The site on the Rhodobacterales medium/long-chain acyl-CoA thioesterase YigI posed a problem of mixed chemistry. Its nonpolar surface came largely from loop prolines and small helix side chains, interspersed with charged groups and exposed backbone. A binder had to cover the former without leaving the latter stripped of water and unpaired. All structures and binding effects described here were computed, and none was measured.

Target sequence: MTMTPADAQSVLEHAFAPWVKALDLTITDISPQGATLTMPITDDLARIGGIISGQALAAMADTSMVFAAMGFLGEPKPVATTNLDTVFLRPGTGDLIRCDAEIVRAGKALIFCRASMTAMPSDKLVATATATFFLPS

Starting nanobody (VHH): QLQLVESGGGLVQPGGSLRLSCEASGSTSDIISNAWYRQAPGKQRELVAWIFLGILTRYADSVKGRFTISRDNAKNTVYLQMNSLRPEDTAIYYCAAWTISEEGPEQHWGKGTPVTVSS

Folding the sequences together gives this model.
Amino acid sequence: MTMTPADAQSVLEHAFAPWVKALDLTITDISPQGATLTMPITDDLARIGGIISGQALAAMADTSMVFAAMGFLGEPKPVATTNLDTVFLRPGTGDLIRCDAEIVRAGKALIFCRASMTAMPSDKLVATATATFFLPS
Amino acid sequence: QLQLVESGGGLVQPGGSLRLSCEASGSTSDIISNAWYRQAPGKQRELVAWIFLGILTRYADSVKGRFTISRDNAKNTVYLQMNSLRPEDTAIYYCAAWTISEEGPEQHWGKGTPVTVSS
Repeated sequence: MTMTPADAQSVLEHAFAPWVKALDLTITDISPQGATLTMPITDDLARIGGIISGQALAAMADTSMVFAAMGFLGEPKPVATTNLDTVFLRPGTGDLIRCDAEIVRAGKALIFCRASMTAMPSDKLVATATATFFLPS
Repeated sequence: QLQLVESGGGLVQPGGSLRLSCEASGSTSDIISNAWYRQAPGKQRELVAWIFLGILTRYADSVKGRFTISRDNAKNTVYLQMNSLRPEDTAIYYCAAWTISEEGPEQHWGKGTPVTVSS
């Protein structure tokens, strides 16, 4: 059983906090191996100079890796983030950020993920992240 | 506290139909999704179908087109309509619910209802 991008988008619309939905995230791909999301660089999310805020990048990374975990599980199970580590590498400018989230390892109780965030259209790596999720039994 | 009680299982001939019910009581407002699982003798428990907030449904490939999951919010009841039953559908069927509360996400299980498909 697999989730589709449309399924994942519906979960985002109905189960996530309004401020997370304000990131205007789009799930473009989801599979058992990971998920790809996009986030437009809007005035609400950018600081002076059109640079996407680090807070928006961290929230995008956490959300994207949650969907990677759901892609692996094949159902919209709630998971709990135990840690999130985000490394900011370059100012994020342009039209949007693409986040590629992937499963690193999944066990019975813990799912380990990583993510890369790329500014588009320049194709420059802006940030990376890792996270661990607890899966309640 | 949330409790889940399944009913509607039994013995049926191949090609027949059954409707399983899962009635929830207690803290039902925290439920975000419901699922049916099944476990055949000597097999691992497997996901059969899920329903998210009454809006989105998905089915295992082995039951797609034959089974339908639905939810009646007024009765706090989730159903599994099982049509065109096959001997391979013989299993104990379990209802599950996922909740989110101030204590975090939790999964709740019923005791299961046996289904036997046999001539």

Residues are numbered sequentially along each chain, not by an antibody scheme. In the starting model, the binder's CDR2 lay against the target helix spanning Asp7 to Ala15 and reached the loop around Pro76. CDR1 and CDR3 met at target Pro78, with CDR3 extending to Pro136, while framework Tyr37 and Leu47 contacted target Glu75. Each mutant was made from the baseline, the best design up to that point.

## Mutant 1: F52R/L56I

For F52R/L56I, the model expected binding to fall. In CDR2, Phe52 had rested on target Val11, Ala15 and Pro76, and Leu56 on target Asp7. The mutant could not be placed reliably. A charge on that nonpolar patch was a plausible cause, but the two changes were not separated.

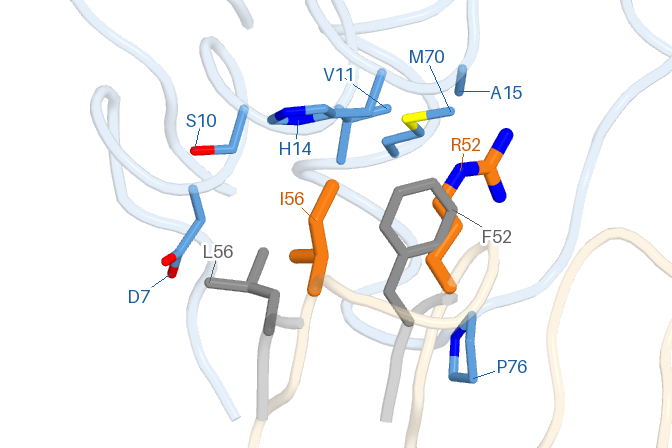
F52R/L56I near target Asp7, Val11, Ala15 and Pro76, with old side chains gray, new ones orange and target residues blue. Here and below, any dashes link polar atoms that lie close in one sampled model; the text follows the consensus of the predictions, so the two can differ.

## Mutant 2: L56D

With L56D, predicted binding worsened. Binder Leu56 had leaned against target Asp7, so aspartate may have brought two negative charges together, although no dependable pose emerged to confirm this.

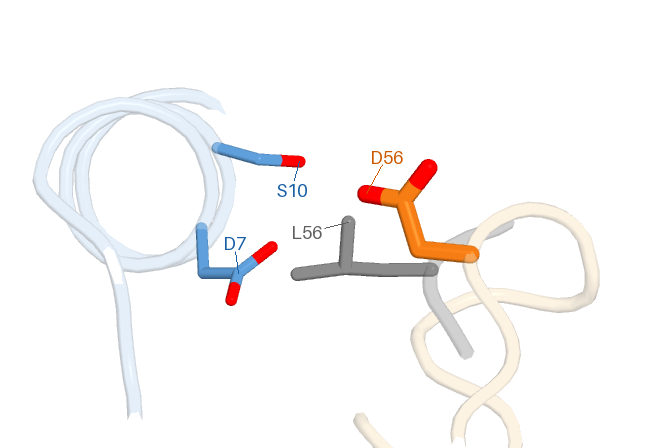
L56D beside target Asp7 and Ser10.

## Mutant 3: L56I/P105K

Against the target, L56I/P105K was predicted to perform worse than the baseline. Binder Leu56 had touched target Asp7, and CDR3 Pro105 had sat against target Pro78 and Pro136. The new binding mode was uncertain. Either branching at position 56 or a flexible, charged replacement for the proline ring could have spoiled the fit.

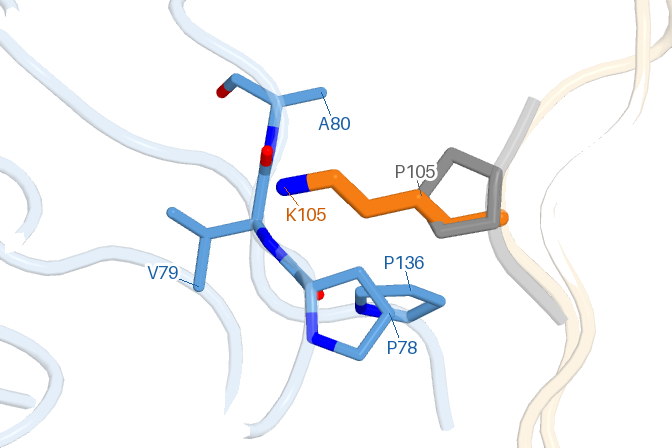
P105K laid onto the earlier pose, near target Pro78 and Pro136.

## Mutant 4: R58K

R58K likely made the modelled binder neither tighter nor looser. Lysine kept this CDR2 position's salt bridge to target Asp7 and added contact with target Met1, while binder Pro105 reached target Val79. Either positive side chain seemed adequate, and the baseline kept arginine.

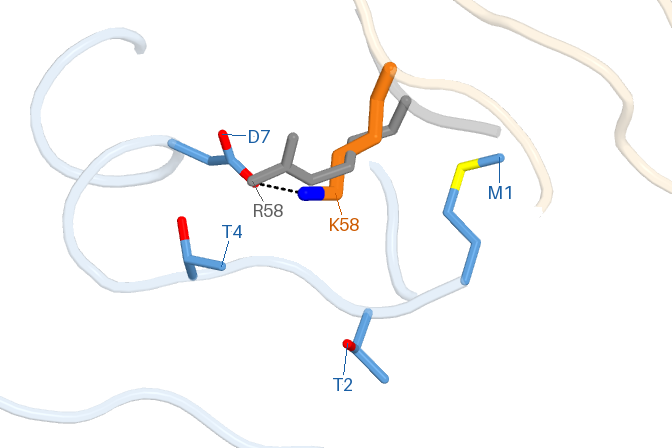
R58K with target Met1 and Asp7.

## Mutant 5: E106G

The computed consequence of E106G was strengthened binding. CDR3 Glu106 had made no lasting target contact, and glycine only grazed target Pro136. The gains came next door: binder Gln107 hydrogen-bonded to the target's Pro136 backbone and met its Ser137, and binder Pro105 reached target Val79, though binder Trp98 left Pro136. Glycine's backbone freedom may have let the loop settle against the target's C-terminus. This mutant became the baseline.

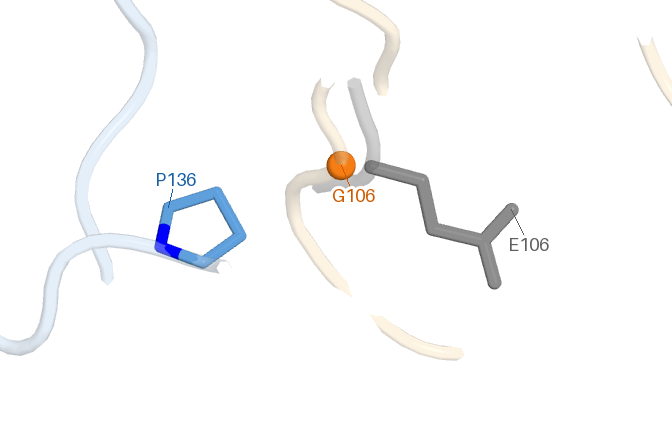
E106G beside target Pro136.

## Mutant 6: P105Y

For P105Y, the model expected binding to fall sharply. Binder Pro105 had nestled among target Pro78, Val79, Ala80 and Pro136, and the mutant had no trustworthy pose. Tyrosine was perhaps too large for that space and, like lysine earlier, lacked proline's restraint on the backbone.

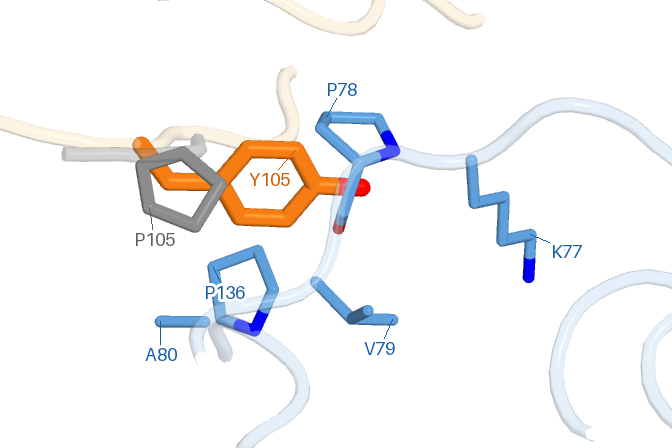
P105Y laid onto the earlier pose, among target Pro78, Val79, Ala80 and Pro136.

## Mutant 7: I32V

With I32V, modelled binding worsened. CDR1 Ile32 had touched target Pro78, whereas valine, one carbon shorter, held no consistent contact. In this baseline, the extra reach seemed to matter.

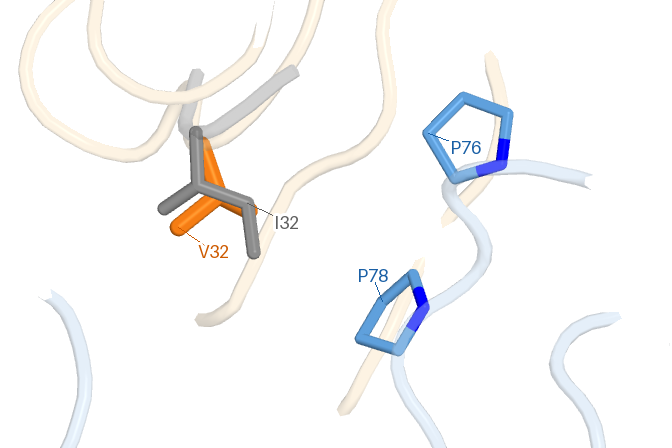
I32V near target Pro76 and Pro78.

## Mutant 8: W50M

The W50M mutant was predicted to perform far worse than the baseline. CDR2 Trp50 had spanned target Met1, Asp7, Glu75 and Pro76 and hydrogen-bonded to the Gly74 backbone. No convincing complex remained, probably because methionine offered neither the broad indole face nor its hydrogen-bond donor.

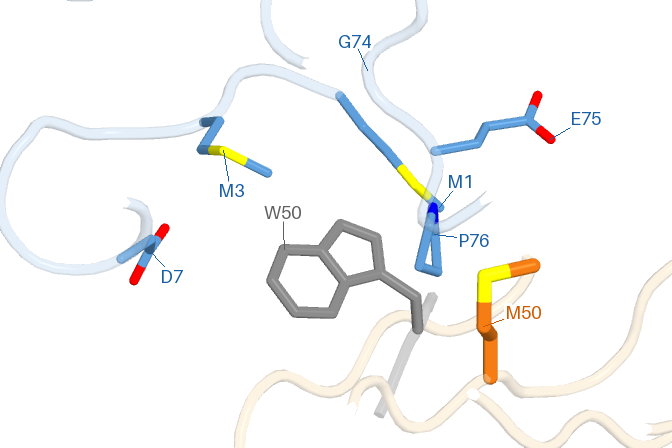
W50M among target Met1, Asp7, Gly74, Glu75 and Pro76.

## Mutant 9: F52I

By prediction, F52I made a much looser binder. Binder Phe52 had bridged the target's helix, at Val11 and Ala15, and its loop, at Pro76. Isoleucine left the placement unresolved, suggesting that hydrophobicity without the ring's shape and reach was insufficient.

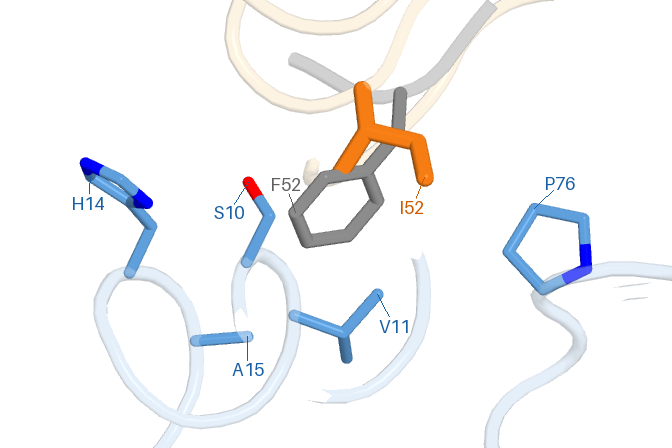
F52I facing target Val11, Ala15 and Pro76.

## Mutant 10: W98E

The computed consequence of W98E was greatly weakened binding. CDR3 Trp98 had hydrogen-bonded to target Glu75 and lain against Lys77 and Pro78. The mutant gave no reliable pose. Glutamate removed the aromatic surface and may have been repelled by target Glu75, despite the nearby lysine.

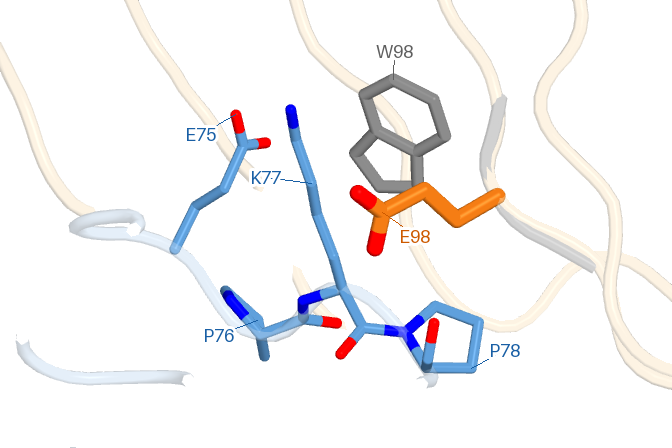
W98E laid onto the earlier pose, near target Glu75, Lys77 and Pro78.

## Mutant 11: L56H

For L56H, the model expected binding to drop. Histidine traded leucine's contact with target Asp7 for packing and a hydrogen bond at target Ser10, and binder Arg58 lost its bond to the target's Thr2 backbone. The new polar contact apparently did not repay those losses.

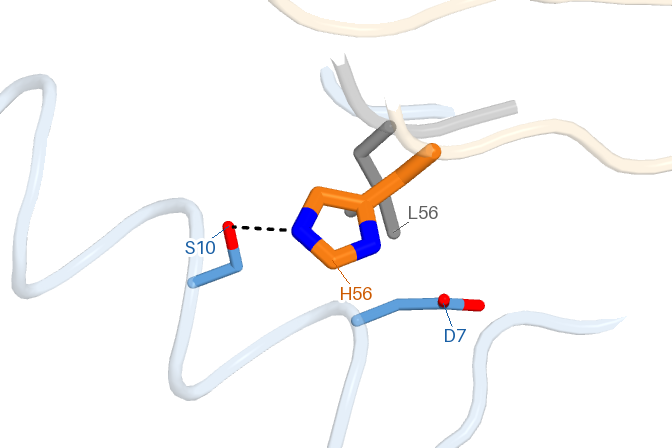
L56H beside target Asp7 and Ser10.

## Mutant 12: F52P

With F52P, predicted binding worsened severely. The phenyl ring covering target Val11, Ala15 and Pro76 was gone, and the binder could not be positioned with confidence. Proline probably left that patch bare and may also have distorted CDR2.

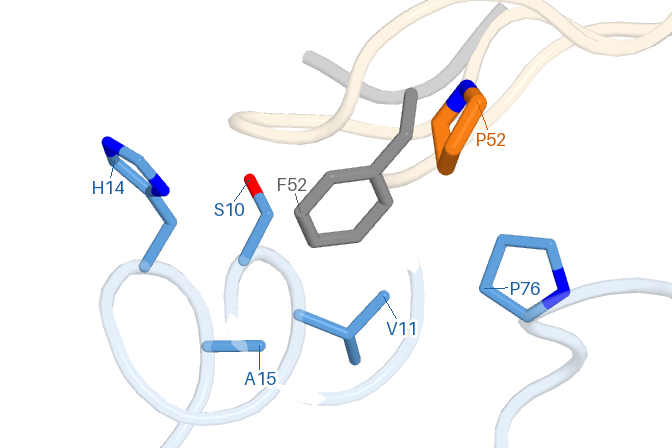
F52P laid onto the earlier pose, facing target Val11, Ala15 and Pro76.

## Mutant 13: S33T/I100N

Against the target, S33T/I100N was predicted to outperform the baseline. CDR1 Ser33 had only brushed target Pro76, whereas threonine hydrogen-bonded to its backbone. In CDR3, Asn100 kept isoleucine's contact with target Pro78. Elsewhere, binder Leu56 gained target Ser10, binder Arg58 exchanged its Thr2 bond and Asp7 packing on the target for contact with Met1, and binder Trp98 left target Pro78.

Threonine's methyl group may have oriented its hydroxyl toward the backbone, but neither change could be credited alone. Both were carried forward.

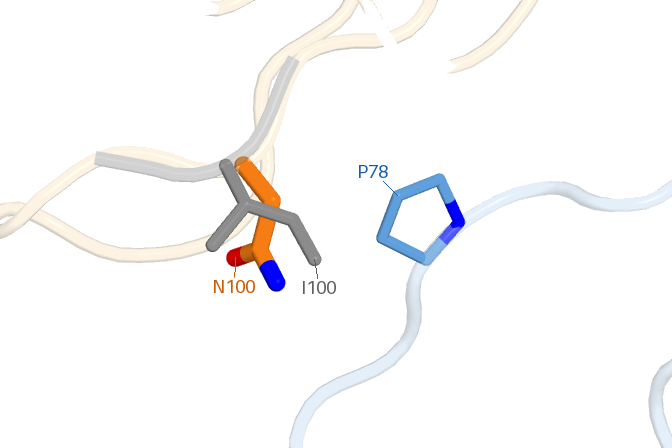
I100N beside target Pro78.

## Mutant 14: T33I

T33I made the binder far looser in the model. Isoleucine still touched target Pro76 but had no hydroxyl to bond with its backbone. Binder Gln107 also lost its bond to target Pro136, and binder Leu56 and Trp98 lost packing against target Ser10 and Glu75, respectively. Position 33 appeared to need a hydrogen-bond donor.

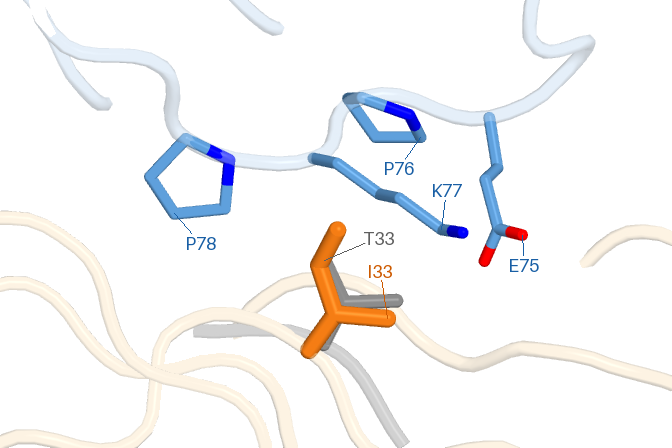
T33I beside the target loop from Glu75 to Pro78.

## Mutant 15: W98F

The predicted consequence of W98F was strengthened binding. Phenylalanine gave up tryptophan's hydrogen bond and packing with target Glu75, kept Lys77 and gained Pro78 and Pro136. Binder Pro105 and Gln107 formed backbone-to-backbone hydrogen bonds with target Ser137, and Pro105 reached target Leu135. Binder Phe52 and Leu56 lost touch with target His14 and Ser10, respectively. The smaller ring may have let CDR3 close onto the target's tail. This mutant became the baseline.

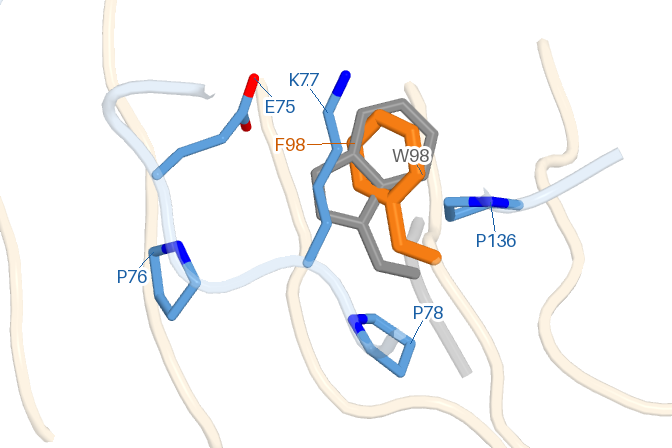
W98F among target Glu75, Lys77, Pro78 and Pro136.

## Mutant 16: I32V/E102P

For I32V/E102P, the model expected binding to hold. This time valine kept the contact with target Pro78, which may explain why it was tolerated. CDR3 position 102 made no stable contact before or after, and binder Pro105 lost target Leu135. Neither change was kept.

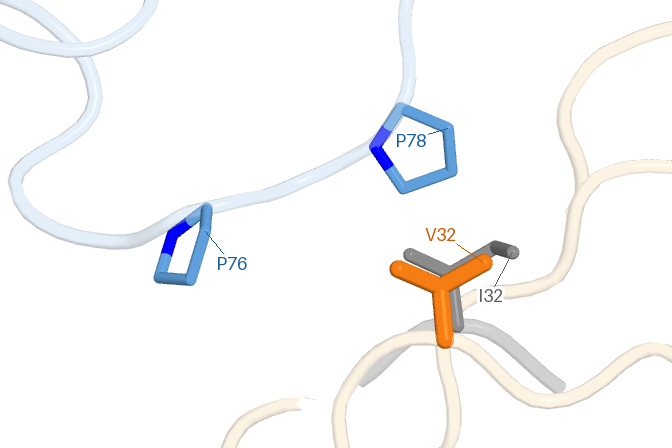
I32V near target Pro76 and Pro78.

## Mutant 17: F52M

With F52M, computed binding worsened. Methionine retained target Val11 but not Ala15 or Pro76. Binder Leu53, Leu56 and Arg58 gained contacts on the target's N-terminal segment, while binder Ile32, Thr33 and Trp50 lost contacts on its loop, including the Pro76 hydrogen bond. Without the bridging ring, the binder seemed to favor the helix at the loop's expense.

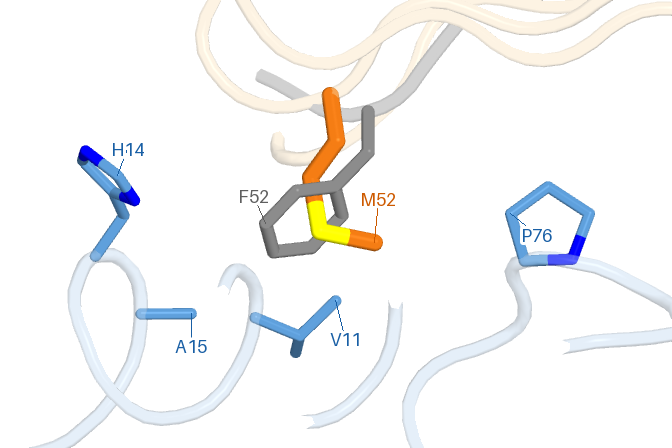
F52M facing target Val11, His14, Ala15 and Pro76.

## Mutant 18: E102P/Q107A

The E102P/Q107A mutant was predicted to perform on par with the baseline. Binder position 102 again made no lasting contact. Ala107 still lay against target Pro136 and Ser137, but the hydrogen bonds from binder positions 105 and 107 disappeared. Binder Phe98 and Pro105 also lost target Pro136 and Leu135, respectively, while binder Phe52 regained target His14. The contacts did not explain why these losses cost so little. The baseline stayed unchanged.

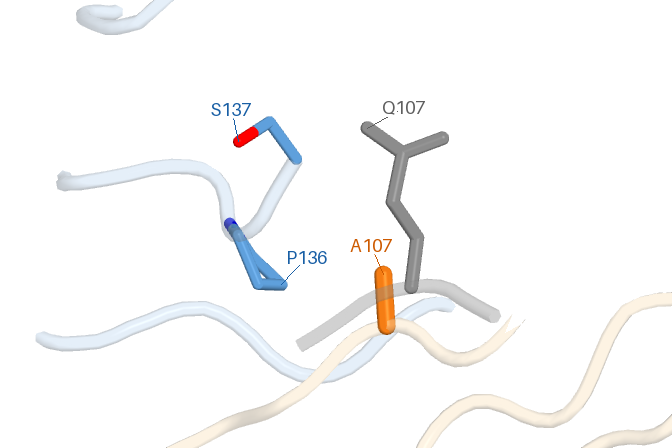
Q107A beside target Pro136 and Ser137.

## The resulting design

The best design carried S33T/W98F/I100N/E106G. It was predicted to bind far better than the starting nanobody, with moderate confidence in the modelled interface.

Final sequence: QLQLVESGGGLVQPGGSLRLSCEASGSTSDIITNAWYRQAPGKQRELVAWIFLGILTRYADSVKGRFTISRDNAKNTVYLQMNSLRPEDTAIYYCAAFTNSEEGPGQHWGKGTPVTVSS

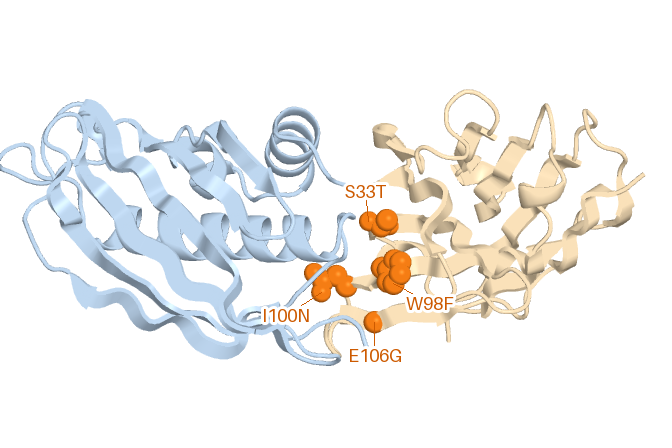
The final complex, with the target pale blue, the binder pale orange and the S33T/W98F/I100N/E106G side chains as orange spheres.

## What the target wanted

The predictions favored rings against the target's prolines and neighboring helix. On the binder, that meant Trp50 over the loop at target Pro76, Phe52 bridging that loop and the helix, and Phe98 and Pro105 against target Pro78 and Pro136. They also favored Thr33 bonding to the target's Pro76 backbone, and a flexible Gly106 near its tail. Binder Asn100 was compatible with this arrangement but was never tested alone.

In supporting roles on the binder, isoleucine was the safer choice at 32, leucine fared best at 56, and either arginine or lysine at 58 paired with target Asp7. Positions 102 and 107 appeared tolerant in the combinations tried.

The predictions argued against nonaromatic replacements at binder positions 50, 52 and 98, acidic side chains facing target Asp7 or Glu75, large residues in place of binder Pro105, and loss of the hydroxyl at binder position 33.